The target is a bacterial ESAT-6-like protein, with the sequence: MDEIRADYDRLENLANQFANQSQAIQQMLQKVRGAMDPLQNGGWIGRGSDSFFSEMQSEVLPASQRLQEALDEASRVTKQIVQTVKQAEEEASSPFRAS

The starting binder is an 84-residue minibinder: MVEEFIKLFKENQKFVEELKEIAEKEDGEAGEQLKELYKELIKAMLKLAEKLLKAFDEFEEAKEEFEKIVEELKEELEEIEEEE

Here is the predicted structure of the unmutated complex.
């Protein structure tokens, strides 16, 4: 009933935080794309800005989406692990010690 | 915008560190699965950080070019005002 149960609560909170972070990244990606489109189409670009927009479009935004997907997966797997460990602990504390 | 990336990144670092602490204390298959999760998150965070650093370097070069343009225009304006 000690630190192990506190860890389950921390893991549940982490799973929720990973999902929140994933959604925040998704919303931020929509804002970044919305801000970048007018700047690229407006033609107001100094030397070097083409490289910045290219890096953003081809590398940064895809890497952000991969992190968003990794956070979603981490949320789902963490919740499943908590349930599996809780169930194993309840079975270990059962009056039946046959196995 | 850049500040939003930094804020989200720092928050994720805190959460991943807490996951690591729990994973190191948990034995068996659950501990192994938690360790794999934080490794994958760290890999994704590192990849994003590396791409952001490259984009920042490109942006800094553009800023430096405009700083030079501003200085040149200031010098031209000063010459005009001094000639009269």
């Amino acid at each position: 009933m000690d630190e192990i149960r506190a860890d389950y609560d921390r893991l549940e909170n982490l799973a929720n935080q990973f999902a929140n972070q994933s959604q925040a990244i998704q919303q931020m990606l929509q804002k970044v794309r919305g801000a970048m489109d007018p700047l690229q189409n407006g033609g107001w670009i100094g030397r070097g800005s083409d490289s910045f927009f290219s890096e953003m479009q081809s590398e940064v935004l895809p890497a952000s989406q991969r992190l968003q997907e990794a956070l979603d997966e981490a949320s789902r797997v963490t919740k499943q692990i908590v349930q599996t460990v809780k169930q194993a602990e309840e079975e270990a504390s059962s009056p039946f010690r046959a196995s | 915008m850049v500040e939003e990336f930094i804020k989200l990144f720092k928050e994720n670092q805190k959460f991943v560190e807490e996951l690591k602490e729990i994973a190191e204390k948990e034995d068996g298959e659950a501990g192994e699965q938690l360790k794999e999760l934080y490794k994958e998150l760290i890999k994704a965070m590192l990849k994003l950080a590396e791409k952001l650093l490259k984009a920042f370097d490109e942006f800094e070069e553009a800023k430096e070019e405009f700083e030079k343009i501003v200085e040149e225009l200031k010098e031209e304006l000063e010459e005009i005002e001094e000639e009269e």

All structures and binding outcomes here are computational estimates, and none has been measured.

What does L8Q+L19K do to the starting binder, the first template?

The pair is computed to be unfavorable, so the template stays. In helix 1, Leu8 lies against the target's Ala24, Ile25 and Met28, and Leu19 against its Leu14 and Phe18. With both made polar, the model finds no reliable pose. Burying lysine's charge could be costly, but neither mutation is tested alone.

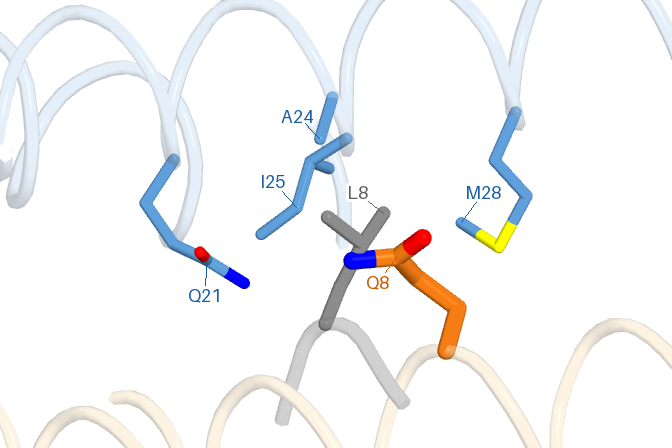
L8Q beside target Gln21, Ala24, Ile25 and Met28, with the old side chain gray, the new one orange and target residues blue. Each close-up shows one of several predicted models, with close polar atoms joined by dashes; a bond that most other predictions lack is treated as absent in the text.

How does L48F+L52W, in helix 2, compare?

Predicted binding is about the same, and the template is unchanged. Phe48 keeps the target's Ser64 and trades its Ala63 for Met28 and Leu67. Trp52 keeps target Val60, reaches Met56 and hydrogen-bonds to Ser64. Losses elsewhere, including binder Met45's contact with target Leu67, may offset these gains.

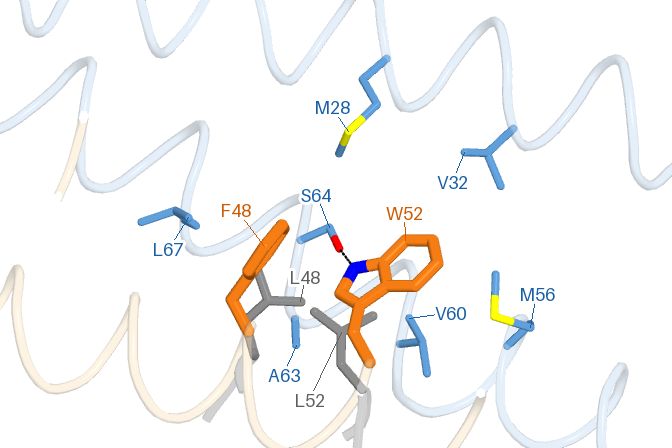
L48F+L52W with target Met28, Met56, Val60, Ser64 and Leu67.

What follows from N12H+E18L+L37V+L48I?

By the model, this candidate is far less likely to bind, and it is dropped. It alters the binder's Asn12 at target Gln21, removes Glu18's salt bridge to target Arg10, and puts β-branched side chains against the target's Ala74 and Ser64. No dependable complex emerges to show which matters.

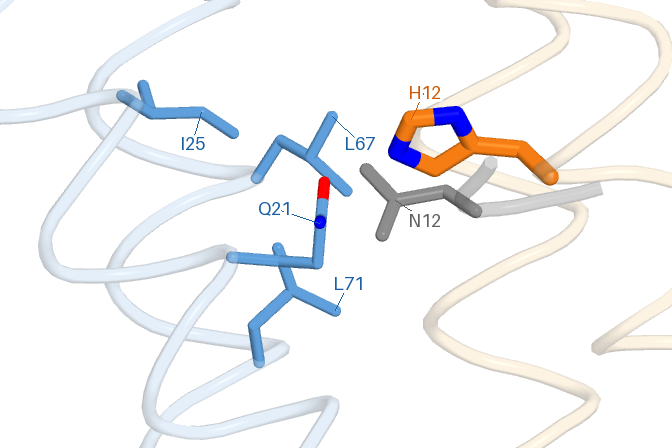
N12H laid onto the template's pose, near target Gln21, Ile25, Leu67 and Leu71.

What is the effect of F15I+L37R?

Computed to be favorable, this pair gives the new template. In helix 1, Ile15 gives up the target's Leu14 but retains its Gln17, Phe18 and Gln21. In helix 2, Arg37 keeps leucine's contacts with target Ala74 and Val77 and adds Glu73. Arginine may suit this spot because its long stem can cover nonpolar surface while its tip approaches an acid.

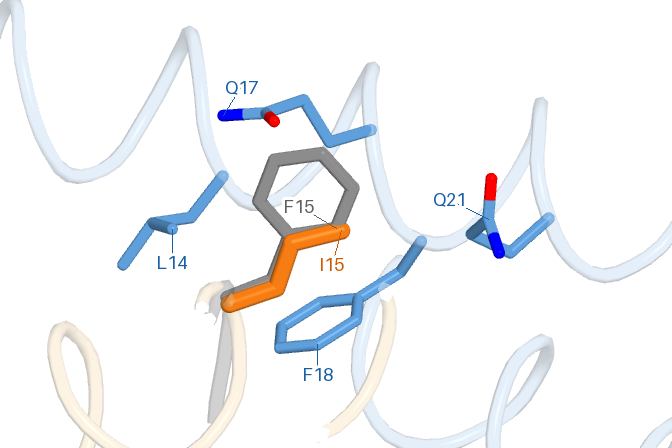
F15I among target Leu14, Gln17, Phe18 and Gln21.

How does L41Q+E58I fare?

It is computed to be strongly unfavorable and is discarded, with no trustworthy pose. The binder's Leu41 sits among target Phe18, Ala70, Leu71 and Ala74, while Glu58, in a loop, touches target Ser51 and Phe52. A polar amide in leucine's greasy site is a plausible cause.

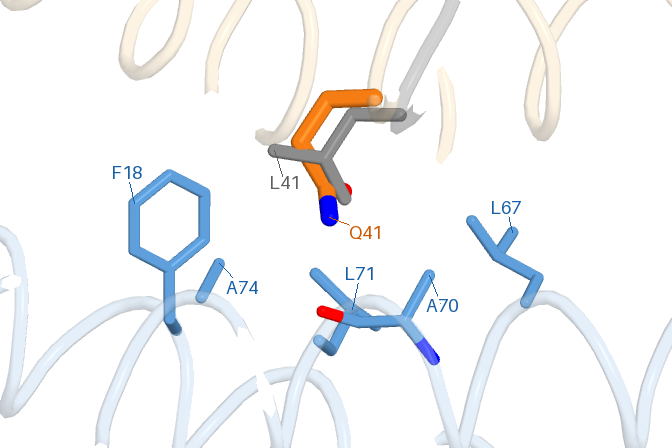
L41Q with target Phe18, Ala70, Leu71 and Ala74.

And L34H+A44N+E58A?

The model makes binding much less likely and cannot place this binder confidently, so the template stands. Polar groups replace Leu34, against the target's Leu11 and Ile81, and Ala44, against its Leu67. These hydrophobic partners probably compensate poorly for the water such groups shed, though binder Glu58 changes too.

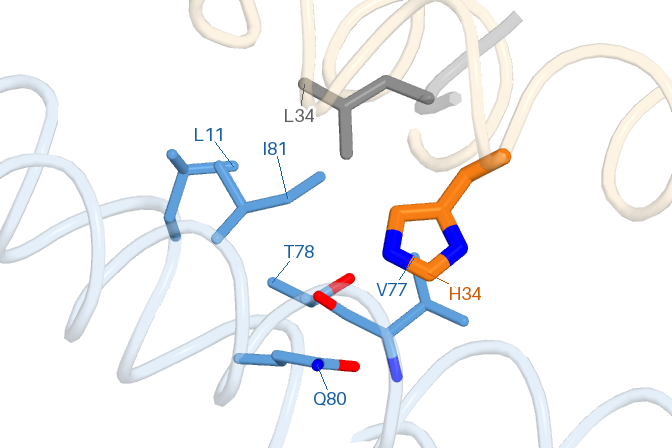
L34H laid onto the template's pose, near target Leu11, Val77 and Ile81.

What happens with E4F+L8Q?

This candidate is more likely to bind, by the model, and becomes the template. Phe4 exchanges a salt bridge to target Lys31 for packing against Met28. Gln8 leaves the target's Ile25 and Met28 and only grazes Gln21 and Ala24, while binder Glu11 gains a hydrogen bond to that Gln21. The ring may take over leucine's job of covering target Met28. L8Q also appeared in the first candidate, so its partner mutation seems to matter.

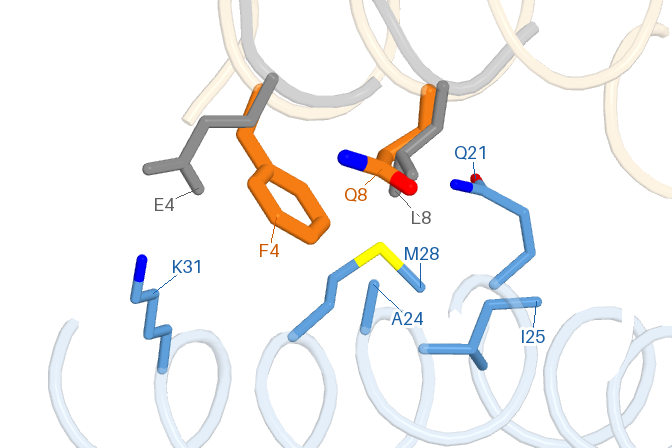
E4F+L8Q beside target Gln21, Ala24, Ile25, Met28 and Lys31.

Where does L19I+F56E lead?

The result is computed to be very unfavorable, and neither mutation is kept. Binder Leu19 meets target Leu14 and Phe18, and loop residue Phe56 meets target Phe52. No credible pose remains, perhaps because a charge replaces an aromatic contact or because isoleucine's branch fits poorly.

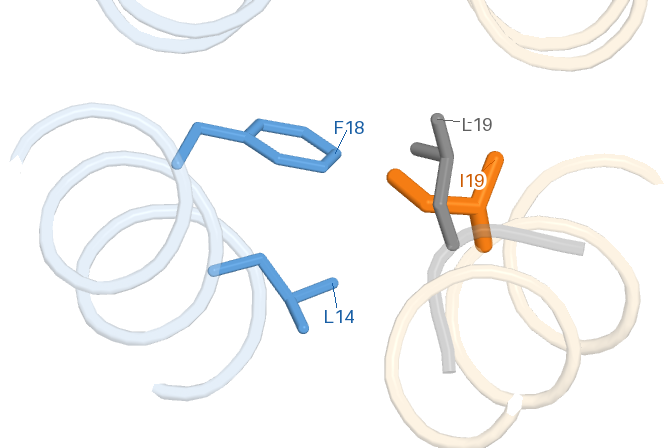
L19I next to target Leu14 and Phe18.

What does the model make of E11N+E18L+A55L?

It computes the set as favorable, and this is now the template. Ala55 only brushed the target's Phe52, Glu55, Met56 and Val60, whereas Leu55 rests firmly against them, plausibly filling a gap. Leu18 keeps target Leu14 but loses the Arg10 salt bridge. Asn11 gives up the hydrogen bond to target Gln21, and binder Gln8 forms one instead. The credit cannot be divided.

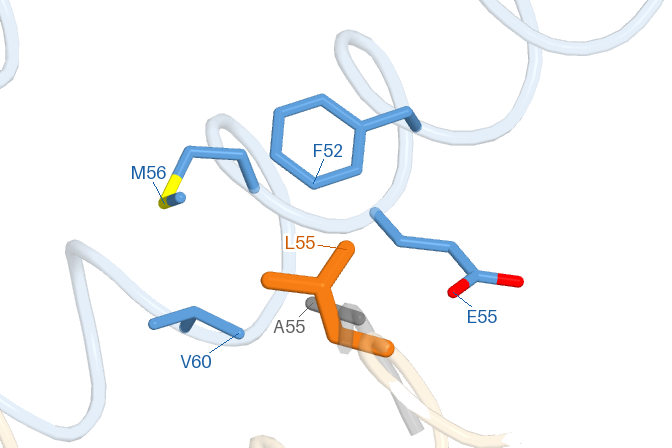
A55L against target Phe52, Glu55, Met56 and Val60.

How about F5I+Q33W?

Binding becomes far less likely in the model, and the pair is rejected. The binder's Phe5 spans target Met28, Val32, Met56 and Val60, and its Gln33 touches target Val77. Isoleucine may be too short for that patch, or tryptophan too bulky for its site. Without a reliable pose, both remain possible.

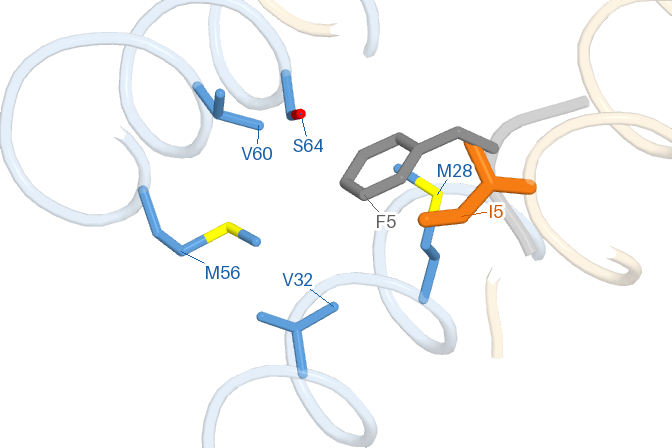
F5I with target Met28, Val32, Met56, Val60 and Ser64.

What comes of N12T+L19A+F59D+K68E?

These mutations are computed to be favorable together and are carried into the template. Thr12 preserves asparagine's hydrogen bond to target Gln21 and adds contact with Leu71, as suits a side chain with both a hydroxyl and a methyl. Ala19 keeps target Leu14 but releases Phe18. Binder positions 59 and 68 have no lasting target contact before or after. Phe5 now also reaches target Leu61 and Ser64, suggesting that the helix settles differently.

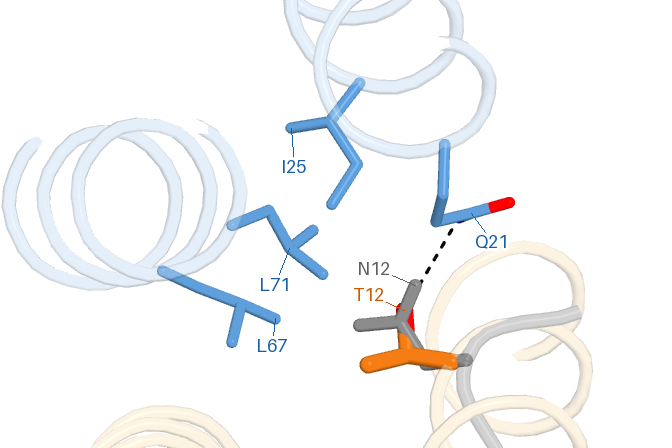
N12T near target Gln21, Ile25, Leu67 and Leu71.

What does Y38K+E82A+E83A change?

The computed outcome is essentially neutral, so the template holds. Neither position 38 in helix 2 nor 82 and 83 in helix 3 steadily touches the target, with old or new side chains. Contacts elsewhere shift both ways.

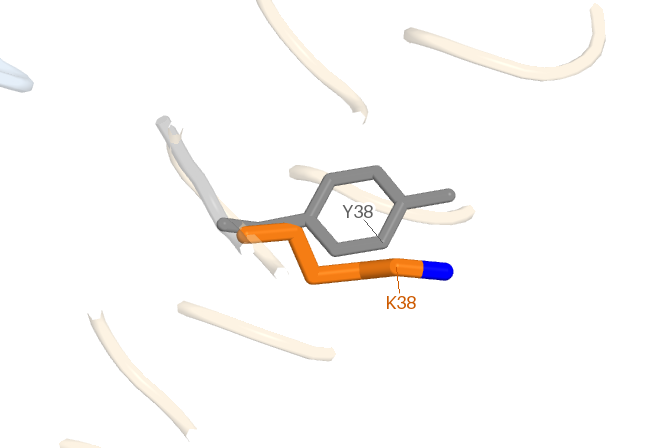
Y38K, with no target residue close enough to be drawn.

What is the verdict on T12F+A19L?

The candidate is less likely to bind, by the model, and is set aside. Phe12 touches the target's Gln21, Ile25 and Leu67 but loses threonine's hydrogen bond, while Leu19 regains target Phe18. Binder Phe5 loses target Val32, Met56 and Val60, so the added bulk may lever helix 1 away from that patch.

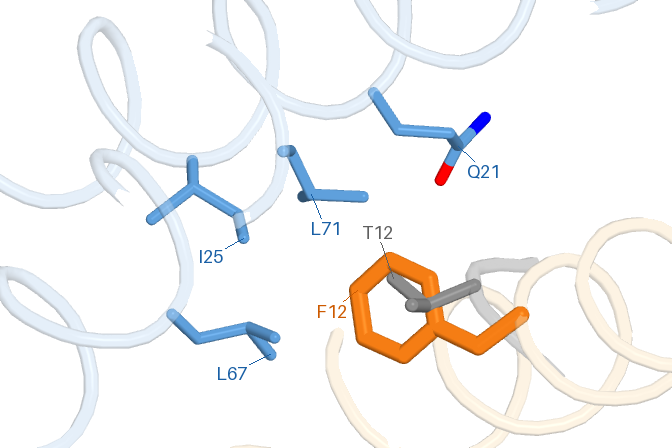
T12F among target Gln21, Ile25, Leu67 and Leu71.

How does D27R+L41F turn out?

It is computed to be highly unfavorable, leaving the template in place. Loop position 27 has no steady target contact either way. Phe41 keeps leucine's partners and adds target Ala74, but binder Thr12 loses target Leu71, and Phe5 loses Leu61 and Ser64. The ring may crowd the interface, although the charge reversal could contribute.

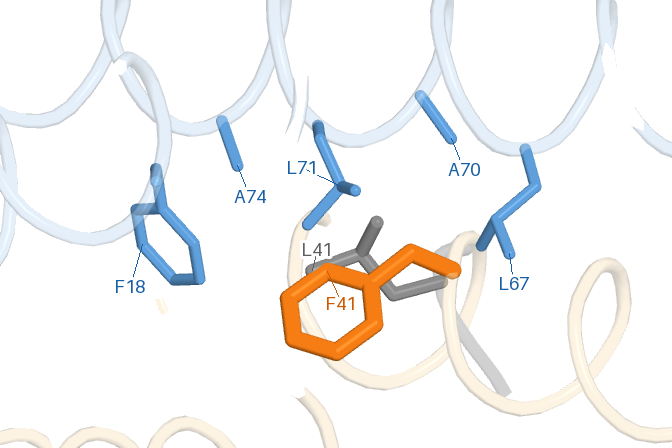
L41F beside target Phe18, Leu67, Ala70, Leu71 and Ala74.

What about T12I+L41W+K51I?

The model rates it much less likely to bind, with no convincing pose, and it is not adopted. It removes Thr12's hydrogen-bonding hydroxyl near target Gln21 and Lys51's salt bridge to target Glu59, and puts a large ring at binder position 41. Any of these could be responsible.

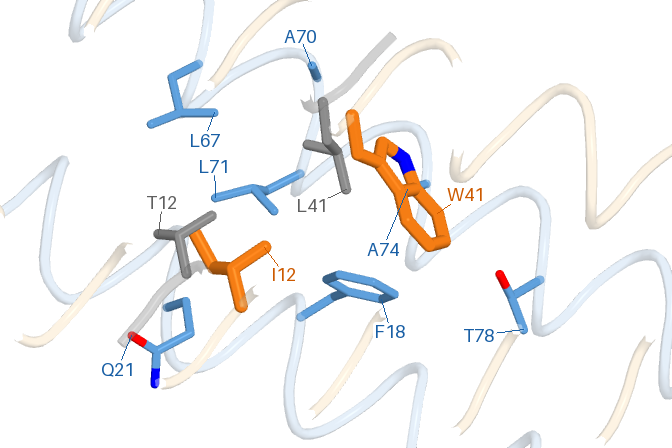
T12I+L41W with target Phe18, Gln21, Ala70 and Leu71.

What results from M1F+A19L+L41W+M45Y?

The computed effect is severely unfavorable, and the template remains. Larger side chains replace the binder's Met1 at target Phe52, Ala19 at Leu14, Leu41 at Phe18 and Met45 at Leu67. Overpacking is a reasonable guess, but no reliable pose is available to check it.

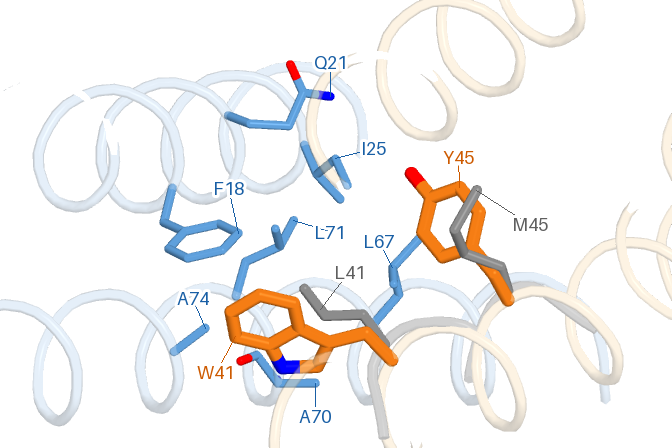
L41W+M45Y laid onto the template's pose, near target Phe18, Ile25, Leu67 and Leu71.

How does I15E+L18K+L41F perform?

By the model it is less likely to bind, so it is passed over. Glu15 keeps the target's Gln17 and Phe18 but loses Gln21. Lys18 trades contact with target Leu14 for a hydrogen bond to Gln17. Phe41 again adds target Ala74, while binder Arg37 loses Glu73. New charges beside hydrophobic surface may hurt, as may the ring.

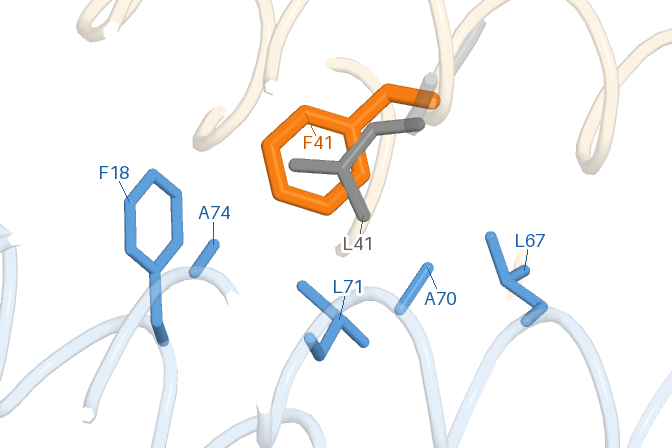
L41F with target Phe18, Ala70, Leu71 and Ala74.

What does Q8L+L55K do?

This pair is computed to be unfavorable and is not retained. Leu8 keeps a backbone hydrogen bond to target Gln21 but loses the side-chain one, along with contact to Met28. Lys55 adds a salt bridge to target Glu55 and touches Met56 and Val60, yet binder Phe5 loses target Val32 and Met56. The salt bridge apparently does not repay these losses.

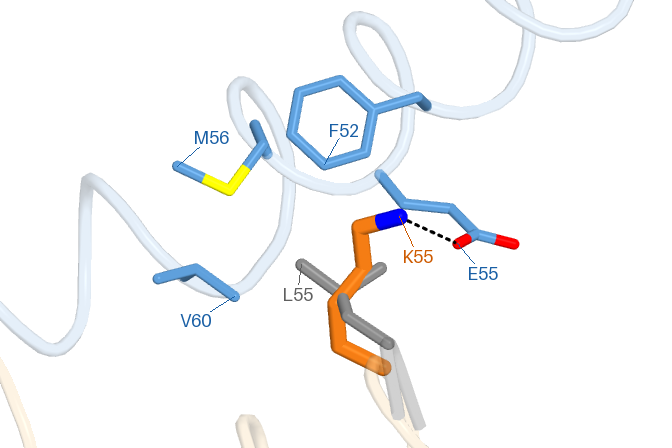
L55K against target Phe52, Glu55, Met56 and Val60.

The best design overall is the template carrying E4F+L8Q+E11N+N12T+F15I+E18L+L19A+L37R+A55L+F59D+K68E. By the model, it has a confident interface and is far more likely to bind than the starting binder.

Its sequence is: MVEFFIKQFKNTQKIVELAKEIAEKEDGEAGEQLKERYKELIKAMLKLAEKLLKLFDEDEEAKEEFEEIVEELKEELEEIEEEE

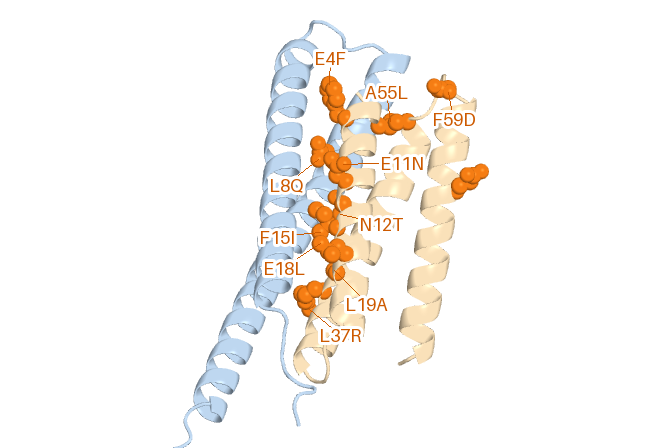
The whole final complex, with the target pale blue, the binder pale orange and side chains that differ from the start as orange spheres.

The predictions favor two binder helices covering the target's long hydrophobic face, though mutations made in groups leave each preference an inference. In helix 1, they favor aromatic Phe4 and Phe5 around target Met28, hydrogen-bonding Gln8 and Thr12 at target Gln21, and modest nonpolar Ile15, Leu18 and Ala19 over target Leu14 and Phe18. In helix 2, they favor Leu41 among target Phe18, Ala70 and Leu71, nonpolar residues at 34, 44, 45 and 48, and Leu55 at target Phe52. The long, positive Arg37 and Lys51 suit the target's Glu73 and Glu59.

They disfavor charged or polar groups in the hydrophobic sites at binder positions 15, 34, 41 and 44, aromatic bulk at 12 or 41, and changes that loosen Phe5. An added contact or salt bridge is not enough if the packing around it suffers.